Refining a minibinder against NADH dehydrogenase assembly factor 3

This site posed a mixed chemical problem. A binder had to pair with the backbone of an exposed strand and also cover a helix on which hydrophobic side chains lay between an arginine and a glutamate. The target was NADH dehydrogenase [ubiquinone] 1 alpha subcomplex assembly factor 3 from the canis group, or possibly one domain of it. Every structure and binding effect described here was computed, not measured.

Target sequence: MDVTPIIYANQNVITGYGKGKFFINDNIYLGSHIIFPNKIISYLNLNISNLENIIELLDETLDIVLIGTGKDHIFLPNEVKDNFLKRGFNLEHMSTGAVCRTYNILLYEGRNVCAALISL

Starting 67-residue minibinder: DEIYPVMTEEELEELKRLIKEKAKEGNKDAVKLIYKILKAPGEEEFKAIYEEAKKELVKKGYIKKNQ

Here is the predicted structure of the unmutated complex.
Amino acid sequence: MDVTPIIYANQNVITGYGKGKFFINDNIYLGSHIIFPNKIISYLNLNISNLENIIELLDETLDIVLIGTGKDHIFLPNEVKDNFLKRGFNLEHMSTGAVCRTYNILLYEGRNVCAALISL
Amino acid sequence: DEIYPVMTEEELEELKRLIKEKAKEGNKDAVKLIYKILKAPGEEEFKAIYEEAKKELVKKGYIKKNQ
């Protein structure tokens, strides 16, 4: 019996994005979302100015938090990154498309990863 | 405005394998090239950078030709 495929089959994989949507496994999600391996949180008003509000939604066991900043990569102020780090979270930011690719890689490697995605 | 696939299963498996292999070898330059692929801002750019980065890895001797 091989238990490895069972672990992967229970997790949220981002298969597509665009036109204000995310495709996760066989489902469509409208607007900005926070994607965890085992849960999805809708957060329609997610933007650069309110990212810190997600900290209270984060599981303490996360290895890394990925911030998808939309169509283009937007640099976050060091203060924002420091606030996540003070709460124990490593933060990376890039365009939303890049986060989708990176999240899937880290998920496949068995990392406990979160993707907070501003939709396109 | 389009809907983009994130990446193919083949691309995902190749990138995962290369990152793991080159990181184990301590090859920071190869790992940086592979991460450049992931950080491509759009899917057309991803495909182009994916092929360009593989050529650079071959040129530097980090991987074999025809992969």

In the starting model, binder Tyr4 and Val6 made backbone hydrogen bonds to target Tyr17 and Thr15. The binder's first helix laid Leu12 and Lys16 against target Tyr108 and its neighbors. Target Arg101 was surrounded by binder Val6, Met7, Leu38, Ala40, Glu43 and Phe46. Each variant was made from and compared with the working design, meaning the best binder so far.

1. M7L was predicted to diminish binding sharply. In the loop after the binder's strand, Met7 had rested on target Arg101, and with leucine no reliable complex emerged. A branched side chain may have fitted poorly where flexible methionine could bend around the arginine.

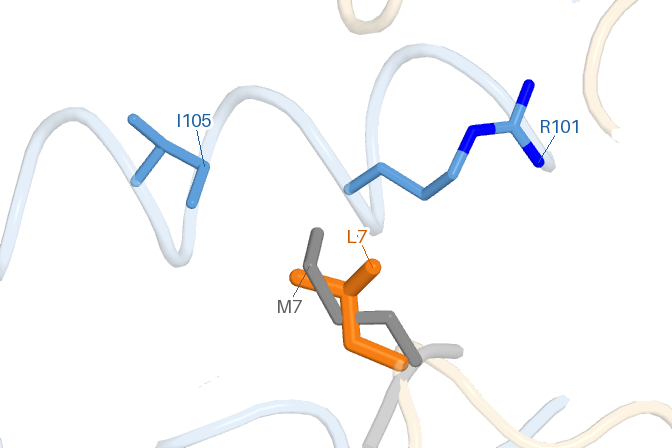
M7L near target Arg101 and Ile105, with the old side chain gray, the new one orange and target residues blue. Each close-up shows one of several predicted models, with close polar atoms joined by dashes; a bond that most other predictions lack is treated as absent in the text.

2. D1L underperformed badly in silico. The binder's terminal Asp1 had only grazed target Lys19, yet the variant could not be placed with confidence. Losing a negative charge near the lysine may have mattered, but so faint a contact explained little.

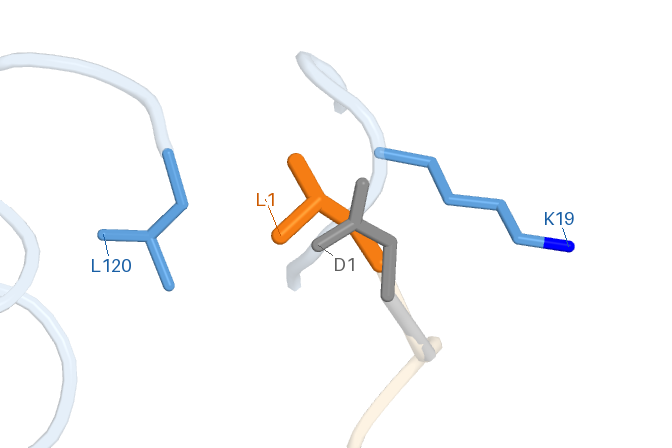
D1L with target Lys19 and Leu120.

3. D1P+L12E+L38D was computed to be strongly unfavorable, leaving no dependable binding mode. Binder Leu12 had covered target Asn104, Ile105 and Tyr108, while Leu38 in the binder's second helix had met target Arg101 and Ile105. Burying carboxylates there was probably costly, although no single mutation could be blamed.

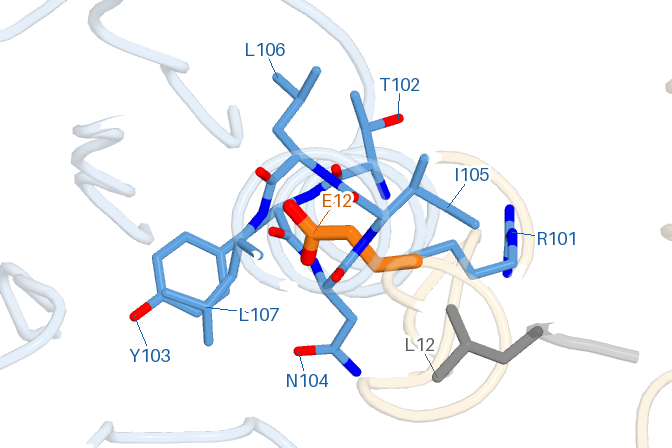
L12E, with the variant laid onto the earlier design's pose, beside target Arg101 through Leu107.

4. E13I+K16V+I37W gave a poorer predicted binder. Binder Val16 lay against target Ile105 and Tyr108, but lacked the lysine's hydrogen bond to the Tyr108 backbone and its contact with target Glu109. Binder positions 13 and 37 stayed marginal. Elsewhere, binder Leu15 gained packing on target Ile105 and binder Leu38 lost its packing on target Arg101, so the losses may have outweighed the gains.

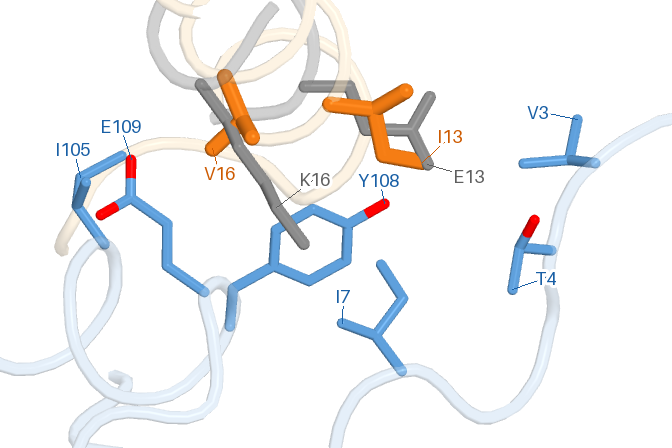
K16V and E13I, with target residues including Ile105, Tyr108 and Glu109.

5. V6L was predicted to diminish binding greatly. From its loop, binder Val6 had nestled among target Ile14, Thr15, Gly16, Cys100 and Arg101. Leucine left the placement uncertain, suggesting that this niche between strand and helix had little room for a longer side chain.

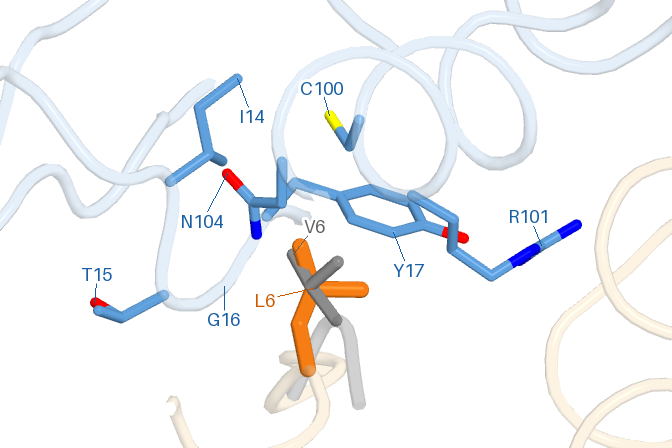
V6L among target residues including Ile14, Thr15, Cys100 and Arg101.

6. L12Q+K39S+E43D underperformed in silico. Binder Gln12 only skimmed the helix that leucine had covered, and binder Ser39 gave up the lysine's contact with target Met94. In the binder's third helix, Asp43 lost the glutamate's hydrogen bond to target Tyr17 and salt bridge to target Arg101. All three sites loosened together, so their costs could not be separated.

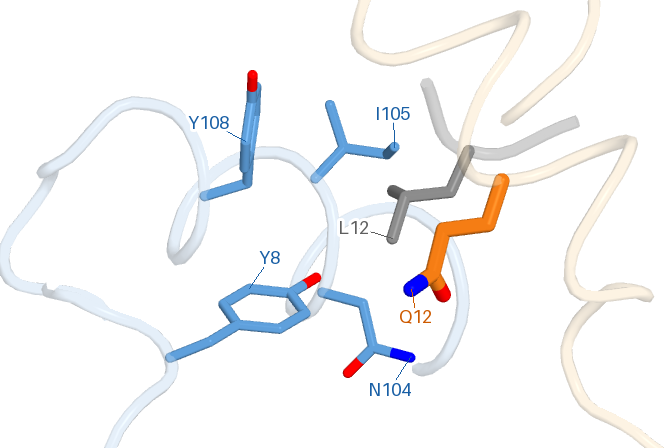
L12Q with target Tyr8, Asn104, Ile105 and Tyr108.

7. F46E made a far poorer predicted binder. Phe46, in the binder's third helix, had lain against target Arg101, and glutamate yielded no trustworthy complex. An acid can look like the natural partner for arginine, but an aromatic ring offers a broad packing surface and may also have supported the binder's fold.

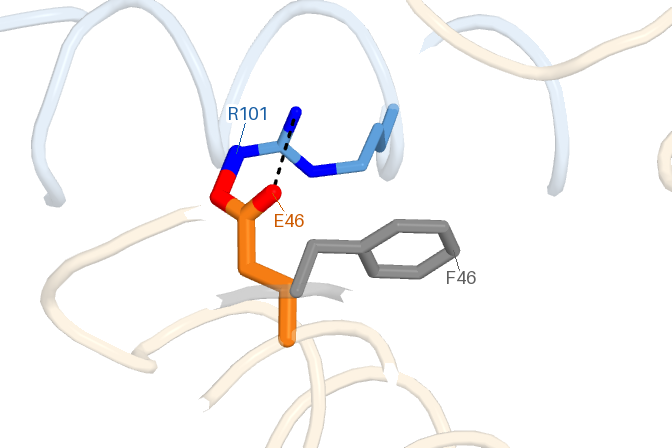
F46E beside target Arg101.

8. I3V+I19H+K55A was predicted to boost binding and became the working design. In the binder's first helix, His19 pressed against target Glu109 and hydrogen-bonded to it, where isoleucine had hardly made contact. On the binder's strand, Val3 kept target Lys19 and Phe23 but let go of Gly18. Binder position 55 stayed outside the interface, and binder Leu12 lost its packing on target Ile105. The new hydrogen bond was a plausible cause, though it was not tested alone.

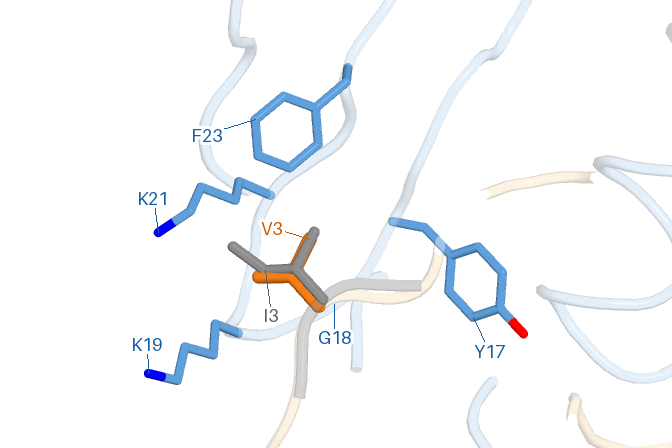
I3V near target residues including Gly18, Lys19 and Phe23.

9. Y4E+V6A+H19A was computed to be highly unfavorable, and no convincing arrangement was found. It removed the binder's ring from target Tyr17, shrank the valine in the niche and deleted the histidine that bonded to target Glu109. Any of these losses could have contributed.

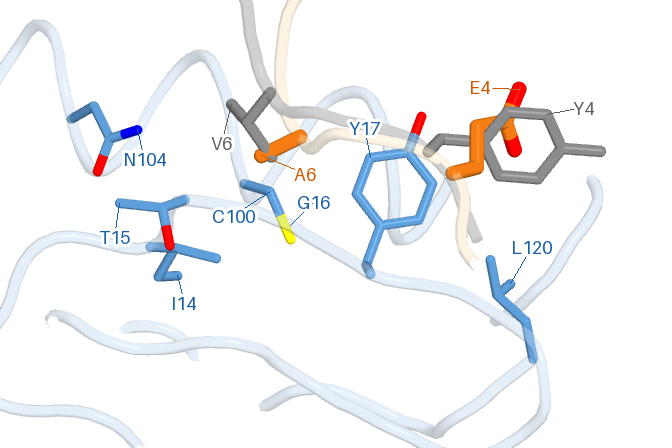
V6A and Y4E, with target residues including Ile14, Thr15, Tyr17 and Cys100.

10. L38F underperformed by a wide margin in silico. Binder Leu38 had fitted against target Arg101 and Ile105 while its backbone hydrogen-bonded to that arginine. Phenylalanine gave no reliable placement, perhaps because its rigid ring was too bulky for this arrangement.

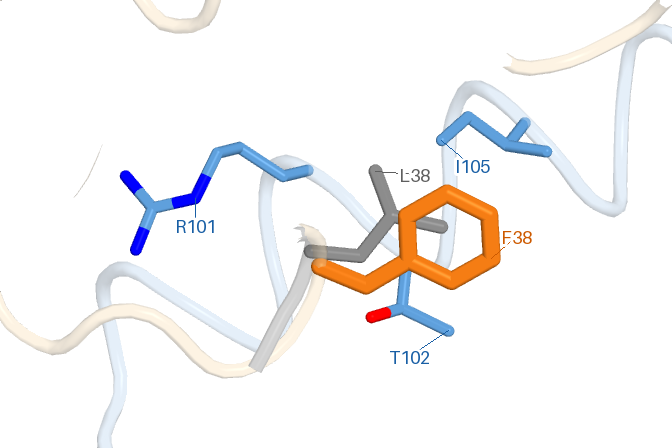
L38F with target Arg101, Thr102 and Ile105.

11. A23R was computed to be favorable and was carried forward. Ala23, in the binder's first helix, had made no lasting contact, whereas arginine reached target Glu109 and formed a salt bridge. As the only mutation it earned the credit, most likely by adding a charge pair without displacing existing contacts.

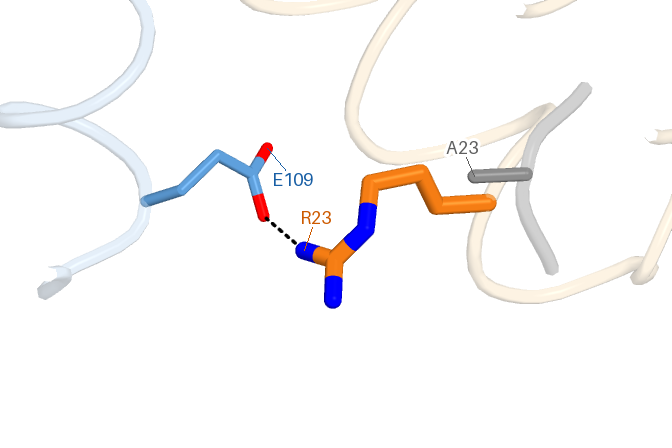
A23R beside target Glu109.

12. Y4K+H19A+R23A was predicted to diminish binding severely, with no well-defined complex. Binder His19 and Arg23 had both held target Glu109, and alanine could replace neither polar interaction. Binder Tyr4 was removed from target Tyr17 at the same time, so either patch could have been responsible.

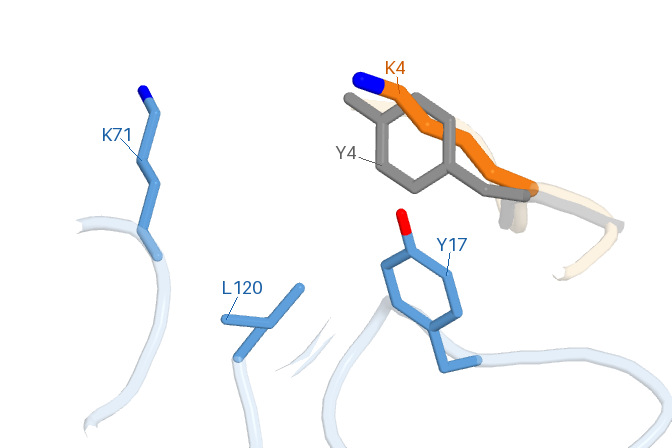
Y4K with target Tyr17, Lys71 and Leu120.

13. Y4K+P5L+E43I produced a much poorer predicted binder whose position on the target was unresolved. Binder Tyr4 and Glu43 had both engaged target Tyr17, while binder Pro5 had only brushed the target strand. Replacing Tyr4 had again accompanied a large loss, which suggested a role for its ring without isolating one.

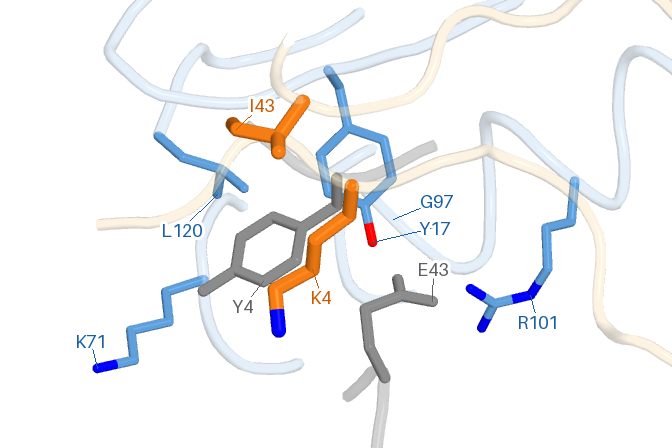
Y4K and E43I near target residues including Tyr17 and Arg101.

14. E43P outperformed the working design in silico and replaced it. Binder Pro43 gave up the salt bridge to target Arg101 and the hydrogen bond to target Tyr17, keeping only a light touch on the tyrosine. The contacts did not explain the gain. Proline may have steadied the start of the binder's third helix, a location where it is often well tolerated.

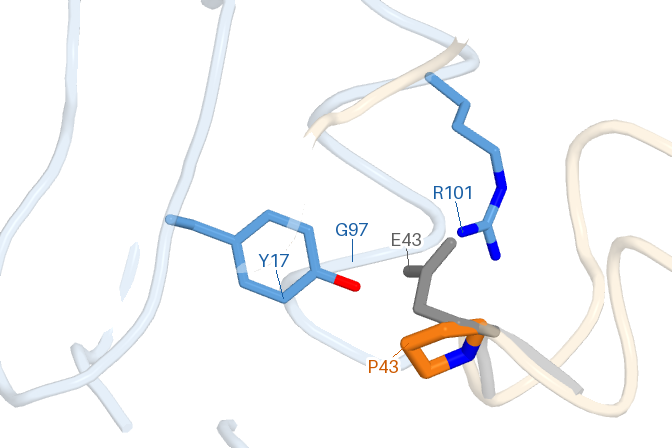
E43P with target Tyr17, Gly97 and Arg101.

15. L12H+K16L+Y35M was a better predicted binder and became the working design. By this stage, binder Leu12 had scarcely reached target Ile105, whereas histidine lay against Asn104, Ile105 and Tyr108 on that helix. Binder Leu16 covered target Ile105, Tyr108 and Glu109, where lysine had retained only Tyr108. Binder position 35 remained peripheral, binder Lys20 gained contact with target Glu109, and binder Val6 lost target Gly16. Broader coverage of the helix probably helped, but the credit belonged to the set.

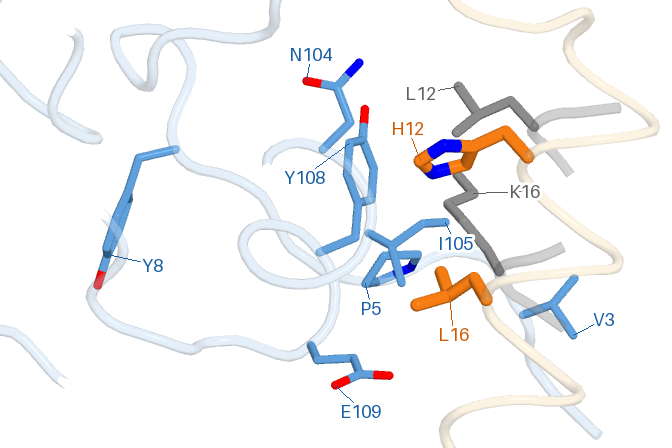
K16L and L12H, with target residues including Asn104, Ile105, Tyr108 and Glu109.

16. K65P was computed to be roughly neutral and was not kept. Neither lysine nor proline in the binder's tail made sustained contact with the target, consistent with the lack of effect.

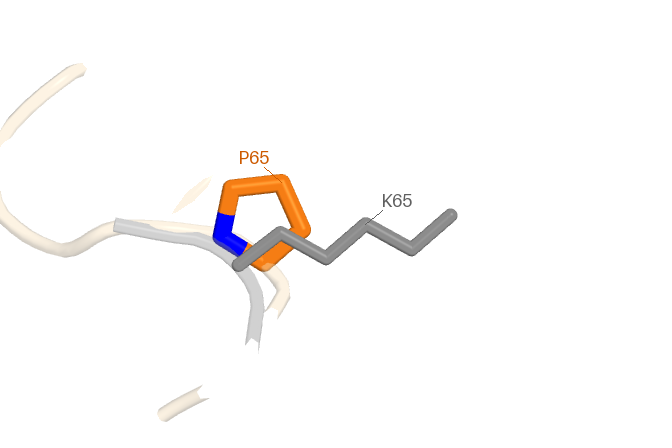
K65P, with no target residue close enough to be drawn.

17. E2N+A48K+V58I left predicted binding about the same, so the working design stood. Binder Asn2 leaned on target Lys19 and formed a backbone hydrogen bond with it, where glutamate had made only glancing contact. Positions 48 and 58 in the binder's third helix stayed off the interface. An added hydrogen bond thus did not guarantee a net gain.

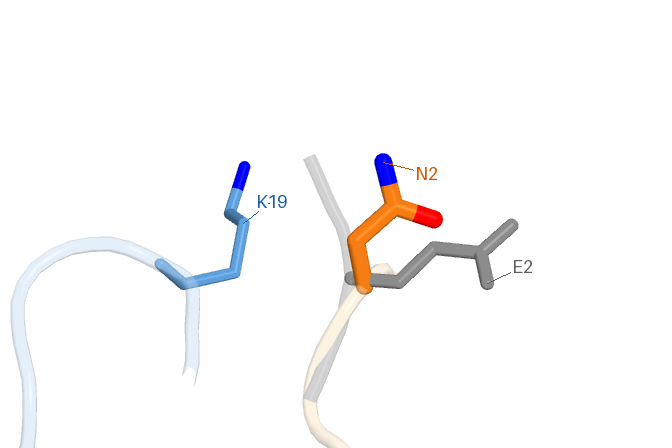
E2N beside target Lys19.

18. E2N+A30Q+I34A underperformed heavily in silico. This time binder Asn2 only brushed the target, and positions 30 and 34 in the binder's second helix had no steady contact before or after. Salt bridges nevertheless vanished between binder Arg23 and target Glu109, and between binder Lys39 and target Glu92. The helix mutations may have disturbed the internal packing that positioned those side chains.

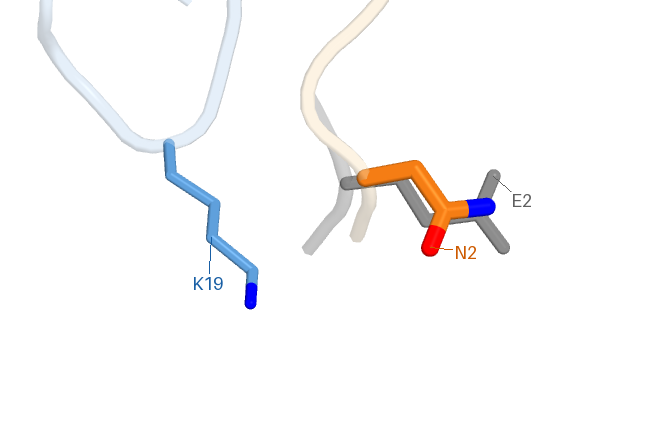
E2N in this variant, with target Lys19.

The best design overall was variant 15, which carried I3V+L12H+K16L+I19H+A23R+Y35M+E43P+K55A. It was a far better predicted binder than the start, and its interface was modelled with confidence.

Final sequence: DEVYPVMTEEEHEELLRLHKEKRKEGNKDAVKLIMKILKAPGPEEFKAIYEEAKAELVKKGYIKKNQ

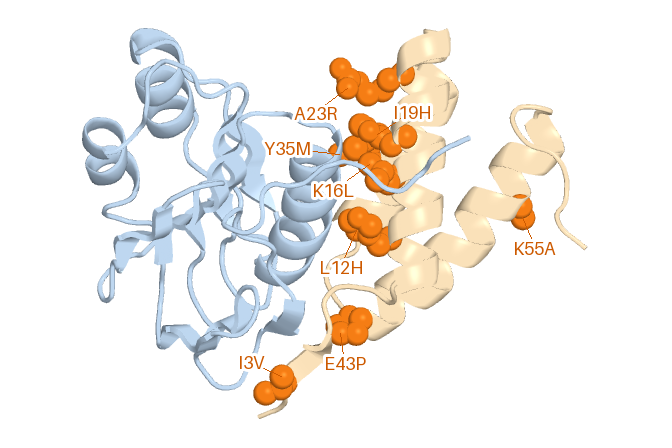
The whole final complex, with the target pale blue, the binder pale orange and side chains that differ from the start as orange spheres.

Along the target strand, the predictions favored backbone pairing through binder Tyr4 and Val6, with a compact valine in the niche and probably an aromatic ring against target Tyr17. Around target Arg101, they favored flexible Met7, aliphatic Leu38 and aromatic Phe46 on the binder, accompanied by backbone hydrogen bonds from binder residues 38 and 40. Nearby, binder Lys39 paired with target Glu92, and the backbone of binder Pro41 bonded to target Ser95. At binder position 43, proline was preferred to a salt-bridging glutamate.

On the target helix, the predictions favored binder His12 and Leu16, introduced together, over target Ile105 and Tyr108. Target Glu109 was best served by a hydrogen-bonding histidine at binder position 19 and a long, positive arginine at 23. The changes to avoid in the binder were extra bulk at 6 or 38, leucine at 1 or 7, and an acid at 46. With less certainty, since the mutations came in groups, the predictions also argued against acids at 12 and 38, stripping target Glu109 of its partners, and altering binder Ala30 and Ile34 behind the interface.